# Mutating a minibinder against a WXG100 family type VII secretion target

Target sequence: MSQAIVNPTELRRFANNLRQFNADLEERMKSLSSQLQNLHATWRDQEHQKFVEDFEHQIKAIGHFIEATNEHAPFLLRKAERIEDYLQQR

Starting minibinder: SPEEKIAGAELGKILLVLIKFLKDFKDYIAKKKASKIPFTPEEKKEAKKVVKELMEALEELAEKNPLFGEVYKEHKDEIDKIADEIEKEIDADD

Modelled complex:
Amino acid sequence: MSQAIVNPTELRRFANNLRQFNADLEERMKSLSSQLQNLHATWRDQEHQKFVEDFEHQIKAIGHFIEATNEHAPFLLRKAERIEDYLQQR
Amino acid sequence: SPEEKIAGAELGKILLVLIKFLKDFKDYIAKKKASKIPFTPEEKKEAKKVVKELMEALEELAEKNPLFGEVYKEHKDEIDKIADEIEKEIDADD
Repeated sequence: MSQAIVNPTELRRFANNLRQFNADLEERMKSLSSQLQNLHATWRDQEHQKFVEDFEHQIKAIGHFIEATNEHAPFLLRKAERIEDYLQQR
Repeated sequence: SPEEKIAGAELGKILLVLIKFLKDFKDYIAKKKASKIPFTPEEKKEAKKVVKELMEALEELAEKNPLFGEVYKEHKDEIDKIADEIEKEIDADD
């Protein structure tokens, strides 16, 4: 069994860092998508359209990973809260 | 920590998708150059912005998140090489 994090402050720090990473990643992917749209307006051919379609598929895959990590962060925060409650009742 | 191992695996998957994007963009630029129609200065500028935007995103994410930074470090030489090759290909329009 792994030595689980028993320090609620570190659990909270890790969860917050993960949430911040996901927010920053999402913002950057929107910017990249916007930049690809600018290029598409310039290079409108079948090969560019295929590339944009493949990129949209990759964005969906990244979105899936973001969703998975976002669901994990609230779990860690609730775990930290329960540990803090236990420690206070001692 | 199992929490860090799980997150690291997901961050690694995200990076691999971004590396694949960069490789696909390299191939796309190579196909456009094969047409032998020179890129205009505006086309060069817009194509370079794509590479710049991705590289700035990777560097910012690696700086702000140490776990992602460790994964990024393992691939940084490959990523930098691909980005440099793309920009040289864009500029090679004589």

All structures, and all gains, losses and neutral effects described here, were computed rather than measured.

1. The first variant carried K32N, K49I and E56Q. In the binder's first helix, K32 lay against target W43 and formed a salt bridge with target D45; in its second, K49 touched target Q35 and E56 grazed target R28. The modelled interface deteriorated sharply, leaving the starting design as the incumbent, or best so far. The variant could not be placed reliably on the target, so contacts offered no explanation.

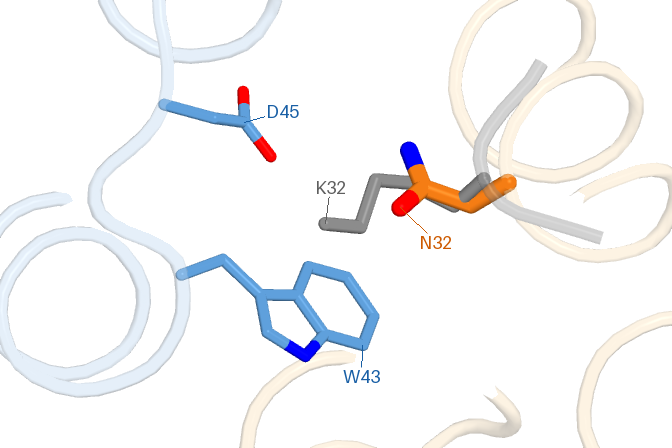
K32N overlaid on the starting pose near target W43 and D45, with the old side chain gray, the new one orange and target residues blue. The close-ups each come from a single predicted structure, whose polar contacts are dashed; the discussion ignores those that don't recur across predictions.

2. A7V, V17H and D24I all fell in the first helix. A7 had touched target F14, V17 target Q58 and I62, and D24 target F51 and Q58. This variant was predicted to strengthen binding and became the incumbent. V7 additionally reached target L18 and H72, H17 hydrogen-bonded to target Q58 beside A61, I62 and F65, and I24 met target F51, D54, F55 and Q58. Fuller coverage and removal of a charge beside aromatic rings probably helped, though no mutation was isolated.

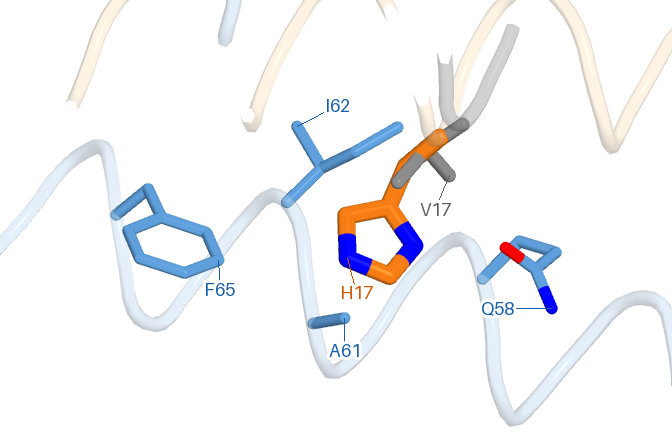
V17H with target Q58, A61, I62 and F65.

3. I14F changed a residue resting on target L25 and F65, and K49Q one touching target Q35. The pair was predicted to destabilize the complex and was dropped. The new phenylalanine reached target I62, but binder H17 lost that contact, suggesting crowding. Q49 only brushed target Q35.

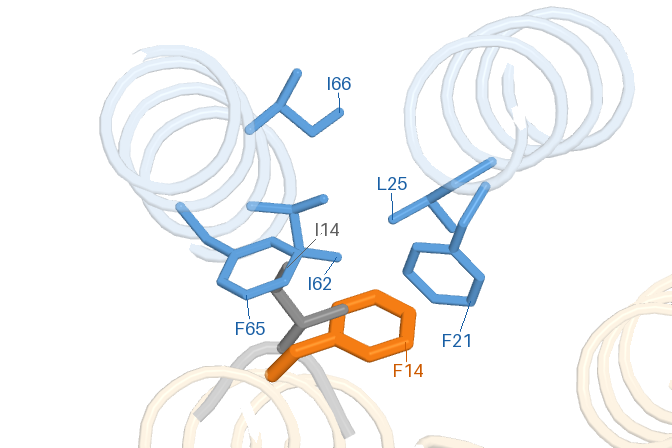
I14F among target F21, L25, I62, F65 and I66.

4. V7A, L22M and E53K came next. V7 contacted target F14, L18 and H72, L22 had no stable partner, and E53, in the second helix, paired with target R28 and hydrogen-bonded to target S31. Predicted binding weakened, and the incumbent stood. A7 lost target H72, while M22 remained unengaged. K53 kept the hydrogen bond but replaced the salt bridge with a positive charge near target R28, a plausible cost.

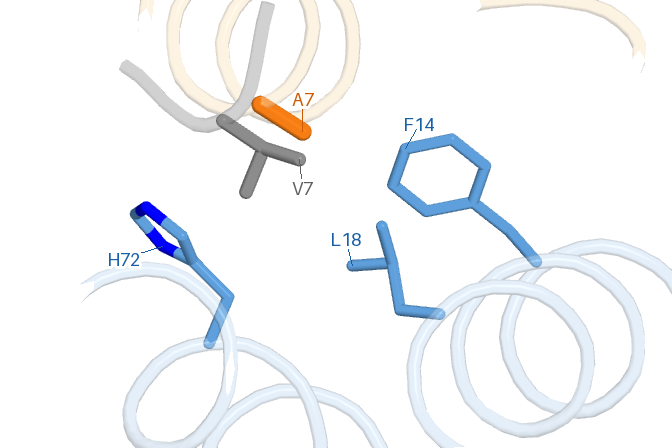
V7A with target F14, L18 and H72.

5. E4S, I29M and E60D altered residues contacting target F14, W43 and R28, respectively. The modelled interface was about as good as before, and the incumbent stayed. Each replacement kept its partner, with D60 preserving the salt bridge, which probably explained the tolerance.

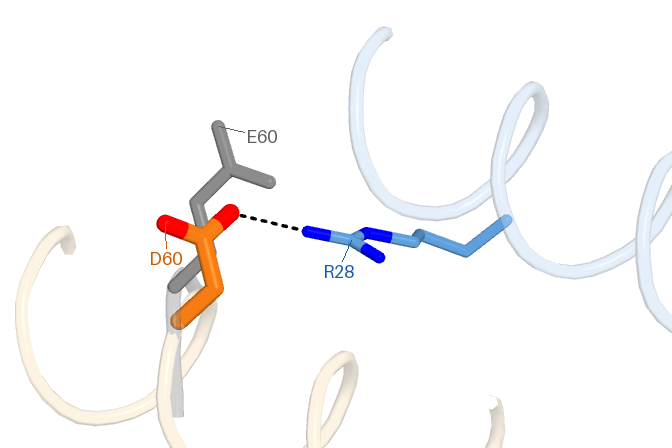
E60D beside target R28.

6. E4I and E43Q removed binder charges next to target F14 and W43, respectively. Predicted binding hardly changed, and neither was kept. I4 added target I5 and Q43 still touched the tryptophan, so neither charge appeared essential.

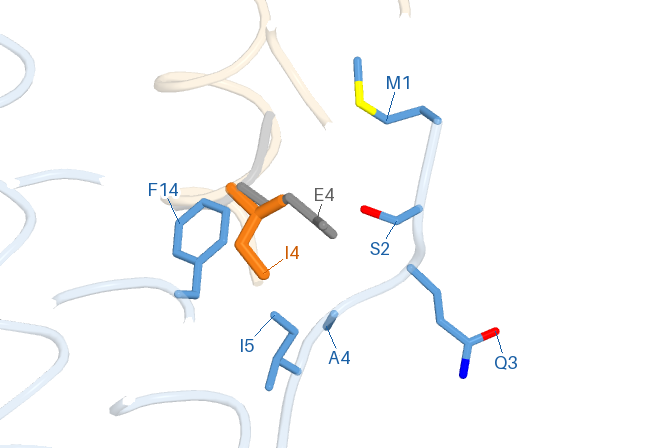
E4I near target residues M1 to I5 and F14.

7. I24W, E46M and F68H spanned three helices. I24 lay against target F51, D54, F55 and Q58, E46 skimmed target Q35, N38 and L39, and F68 contacted target F21. The variant was predicted to destabilize the complex severely and was rejected. W24 found the same partners and M46 settled against target N38 and L39, but H68 made no lasting contact. The lost aromatic pairing or the tryptophan's bulk may have been responsible.

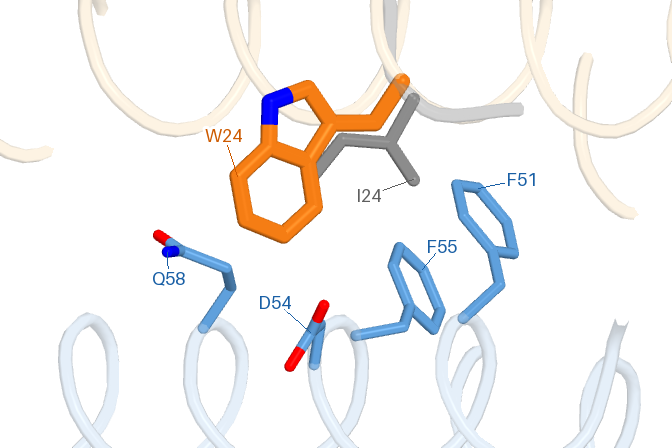
I24W with target F51, D54, F55 and Q58.

8. K20Q changed a neighbor of target Q58, and E43N a neighbor of target W43. With predicted stability essentially level, the incumbent remained. Both amides retained those contacts, suggesting that uncharged polar groups served equally well.

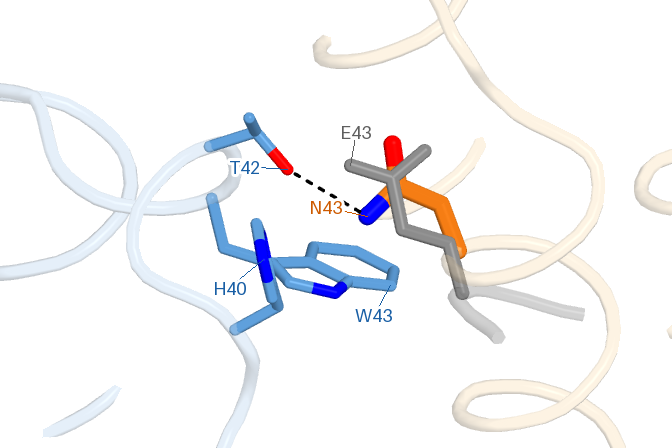
E43N near target H40, T42 and W43.

9. E4L, K32R and E53Y replaced residues contacting target F14, target W43, and target R28 and S31, respectively. The modelled interface neither improved nor deteriorated appreciably, and none was adopted. L4 kept its partner, while R32 barely reached the target. Y53 retained the hydrogen bond to target S31 and lay along R28, L32 and Q35, perhaps compensating for the lost salt bridge.

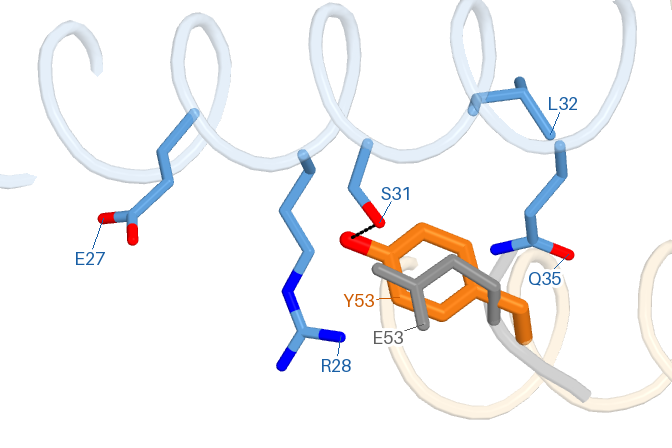
E53Y with target E27, R28, S31, L32 and Q35.

10. F21M was paired with E53L. Binder F21 had contacted target L32, L36, F55 and I59, while E53 bonded to target R28 and S31. The modelled interface improved, making this variant the incumbent. M21 lay against target F55, Q58 and I59, and L53 against target S31, L32 and Q35. Flexible methionine may have fitted the hydrophobic surface more easily, and leucine's nonpolar contact may have outweighed the lost polar bonds; their contributions could not be separated.

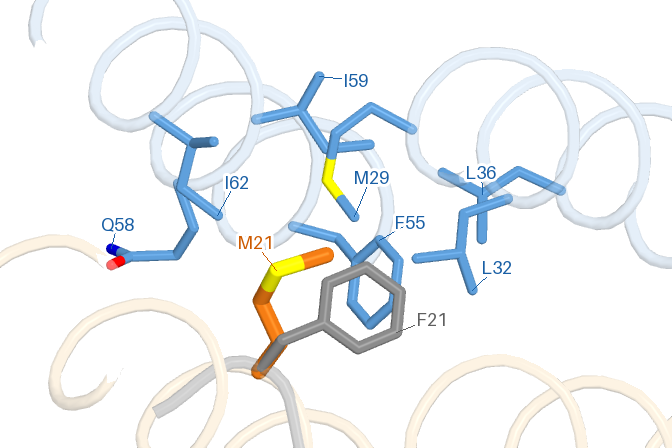
F21M among target M29, L32, L36, F55, Q58, I59 and I62.

11. V7A returned alongside E10R and E60K. V7 touched target F14, L18 and H72; E10 lay along target F65, A68 and T69 and hydrogen-bonded to H72; E60 paired with target R28. The predicted effect on binding was neutral, and the incumbent held. A7 again lost target H72, R10 kept the hydrogen bond, and K60 touched target R28 without a salt bridge. This tolerance suggested that V7A alone did not explain variant 4.

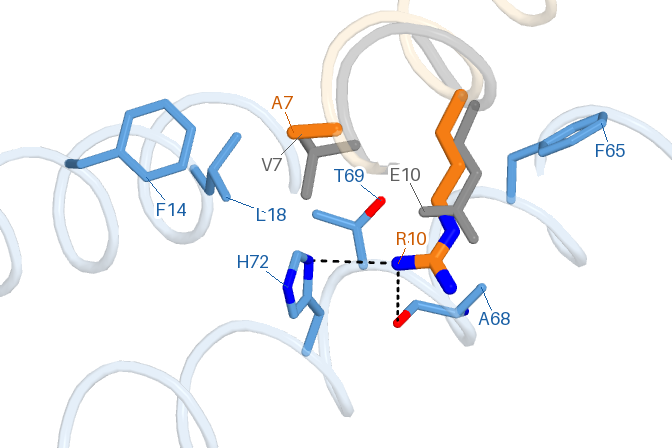
E10R and V7A with target F14, L18, F65, A68, T69 and H72.

12. E10D shortened the hydrogen-bond partner of target H72, and L61S shrank a second-helix residue covering target F21, D24, L25 and R28. Computed stability barely moved, and both were set aside. D10 lost the hydrogen bond and S61 retained only target F21. A new salt bridge from binder E56 to target R28 replaced that from E60, but the contacts did not explain such tolerance.

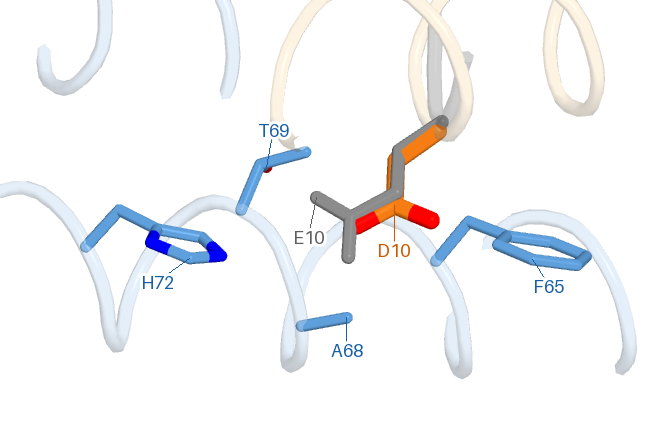
E10D with target F65, A68, T69 and H72.

13. E10Y, M21Q and F25Y all lay in the first helix. E10 had bonded to target H72, M21 touched target F55, Q58 and I59, and F25 touched target L39 and F51. Binding was predicted to weaken greatly, and the variant was discarded. Y10 reached toward target L18, F21 and N22, while binder V7 lost its contacts. Q21 lost target I59 and Y25 lost target L39. Displacement by Y10 and added polarity on a hydrophobic surface were both plausible causes.

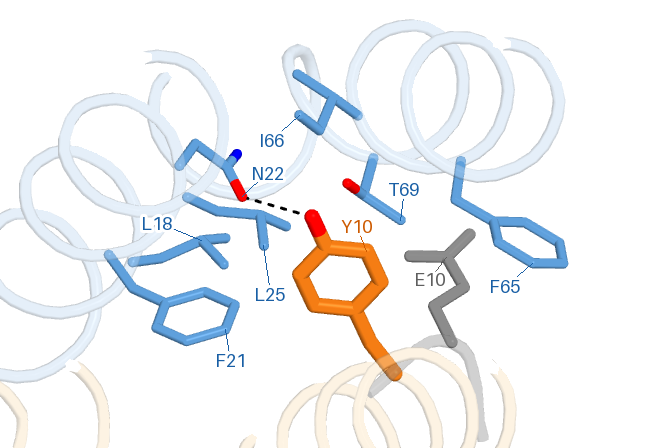
E10Y among target L18, F21, N22, L25, F65, I66 and T69.

14. K13W and A57Q enlarged residues touching target F65 and R28, respectively. The modelled interface deteriorated, so the incumbent stayed. Both contacts persisted, and Q57 added a hydrogen bond, but binder Y28 lost its hydrogen bond to target H48. The extra bulk may have shifted the binder slightly.

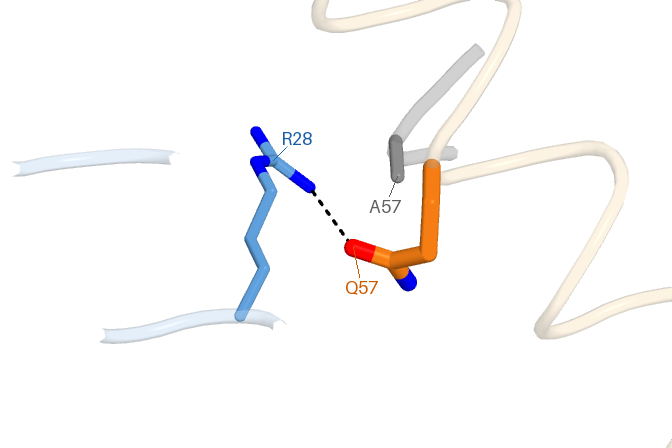
A57Q beside target R28.

15. K32Q accompanied the loop mutation N65K. K32 touched target W43 and paired with D45; N65 touched target F21 and hydrogen-bonded to N17. Together they were predicted to weaken binding and were not retained. Q32 exchanged the salt bridge for a hydrogen bond, and K65 lost steady contact. Since variant 9 had tolerated a loosely engaged residue 32, the loop change seemed the likelier cause.

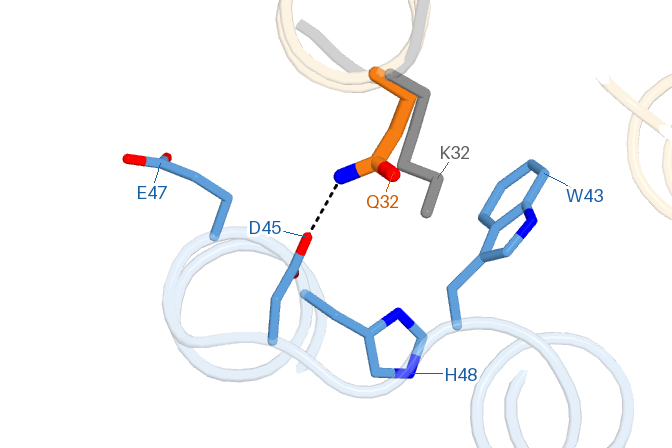
K32Q with target W43, D45, E47 and H48.

16. F25L, Y28E and I29K clustered late in the first helix. F25 contacted target L39 and F51, Y28 lay among target W43, E47, H48 and F51 with a hydrogen bond to H48, and I29 touched target W43. A large destabilization was predicted, and the incumbent remained. L25 kept only target F51, E28 lost target E47 and H48, and K29 disengaged. Replacing nonpolar surface with charges probably suited this aromatic patch poorly, especially with E28 near acidic target residues.

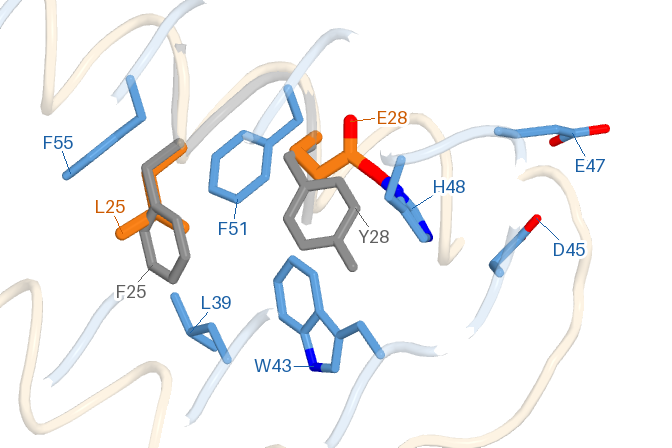
Y28E and F25L with target L39, W43, D45, E47, H48, F51 and F55.

17. K13P, K31R and L67Y changed residues touching target F65, E47 and F14, respectively. Predicted binding was much the same, and the incumbent was retained. All kept their partners, and R31 formed a salt bridge with target E47. That gain may have been offset by proline, which usually strains a helix.

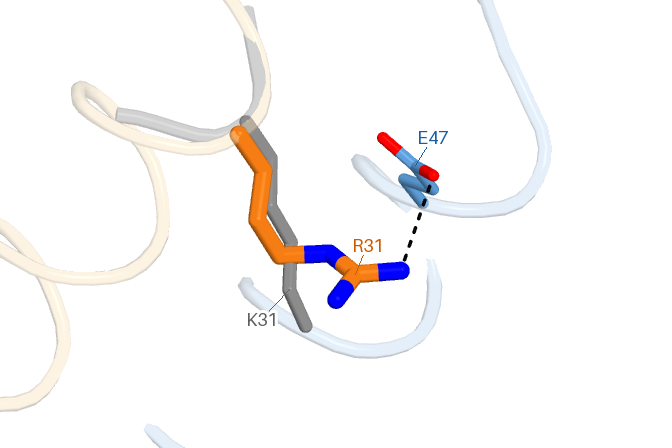
K31R beside target E47.

The best design overall was variant 10, carrying A7V, V17H, F21M, D24I and E53L. Its interface was modelled with confidence and predicted to be much better than that of the starting design.

Final sequence: SPEEKIVGAELGKILLHLIKMLKIFKDYIAKKKASKIPFTPEEKKEAKKVVKLLMEALEELAEKNPLFGEVYKEHKDEIDKIADEIEKEIDADD

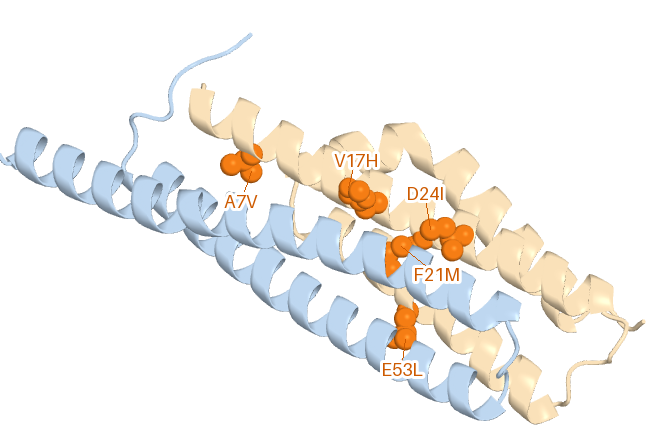
The final complex, with the target pale blue, the binder pale orange and side chains differing from the start shown as orange spheres.

Against this target, the predictions favored a long, largely nonpolar first-helix face, although grouped mutations left individual contributions uncertain. Binder V7, L11, I14 and L18 covered the stretch from target F14 and F21 to I62 and F65. Medium-sized hydrophobic M21 and I24 suited the region around target F51, F55 and I59, while H17 combined ring contact with a hydrogen bond to target Q58. Binder F25, Y28 and I29 supplied aromatic and aliphatic surface around target L39, W43 and F51. Alongside, the predictions favored leucine at binder position 53 against target L32, and retention of N65 and F68 against target F21.

Binder positions 4, 20, 43 and 60 tolerated substitution, and extra salt bridges or hydrogen bonds did not guarantee improvement. The predictions disfavored combinations placing large aromatics at binder positions 10, 13, 14 or 24, more polar groups at 21, 25 or 68, charges at 28 and 29, or lysine at 53 or 65.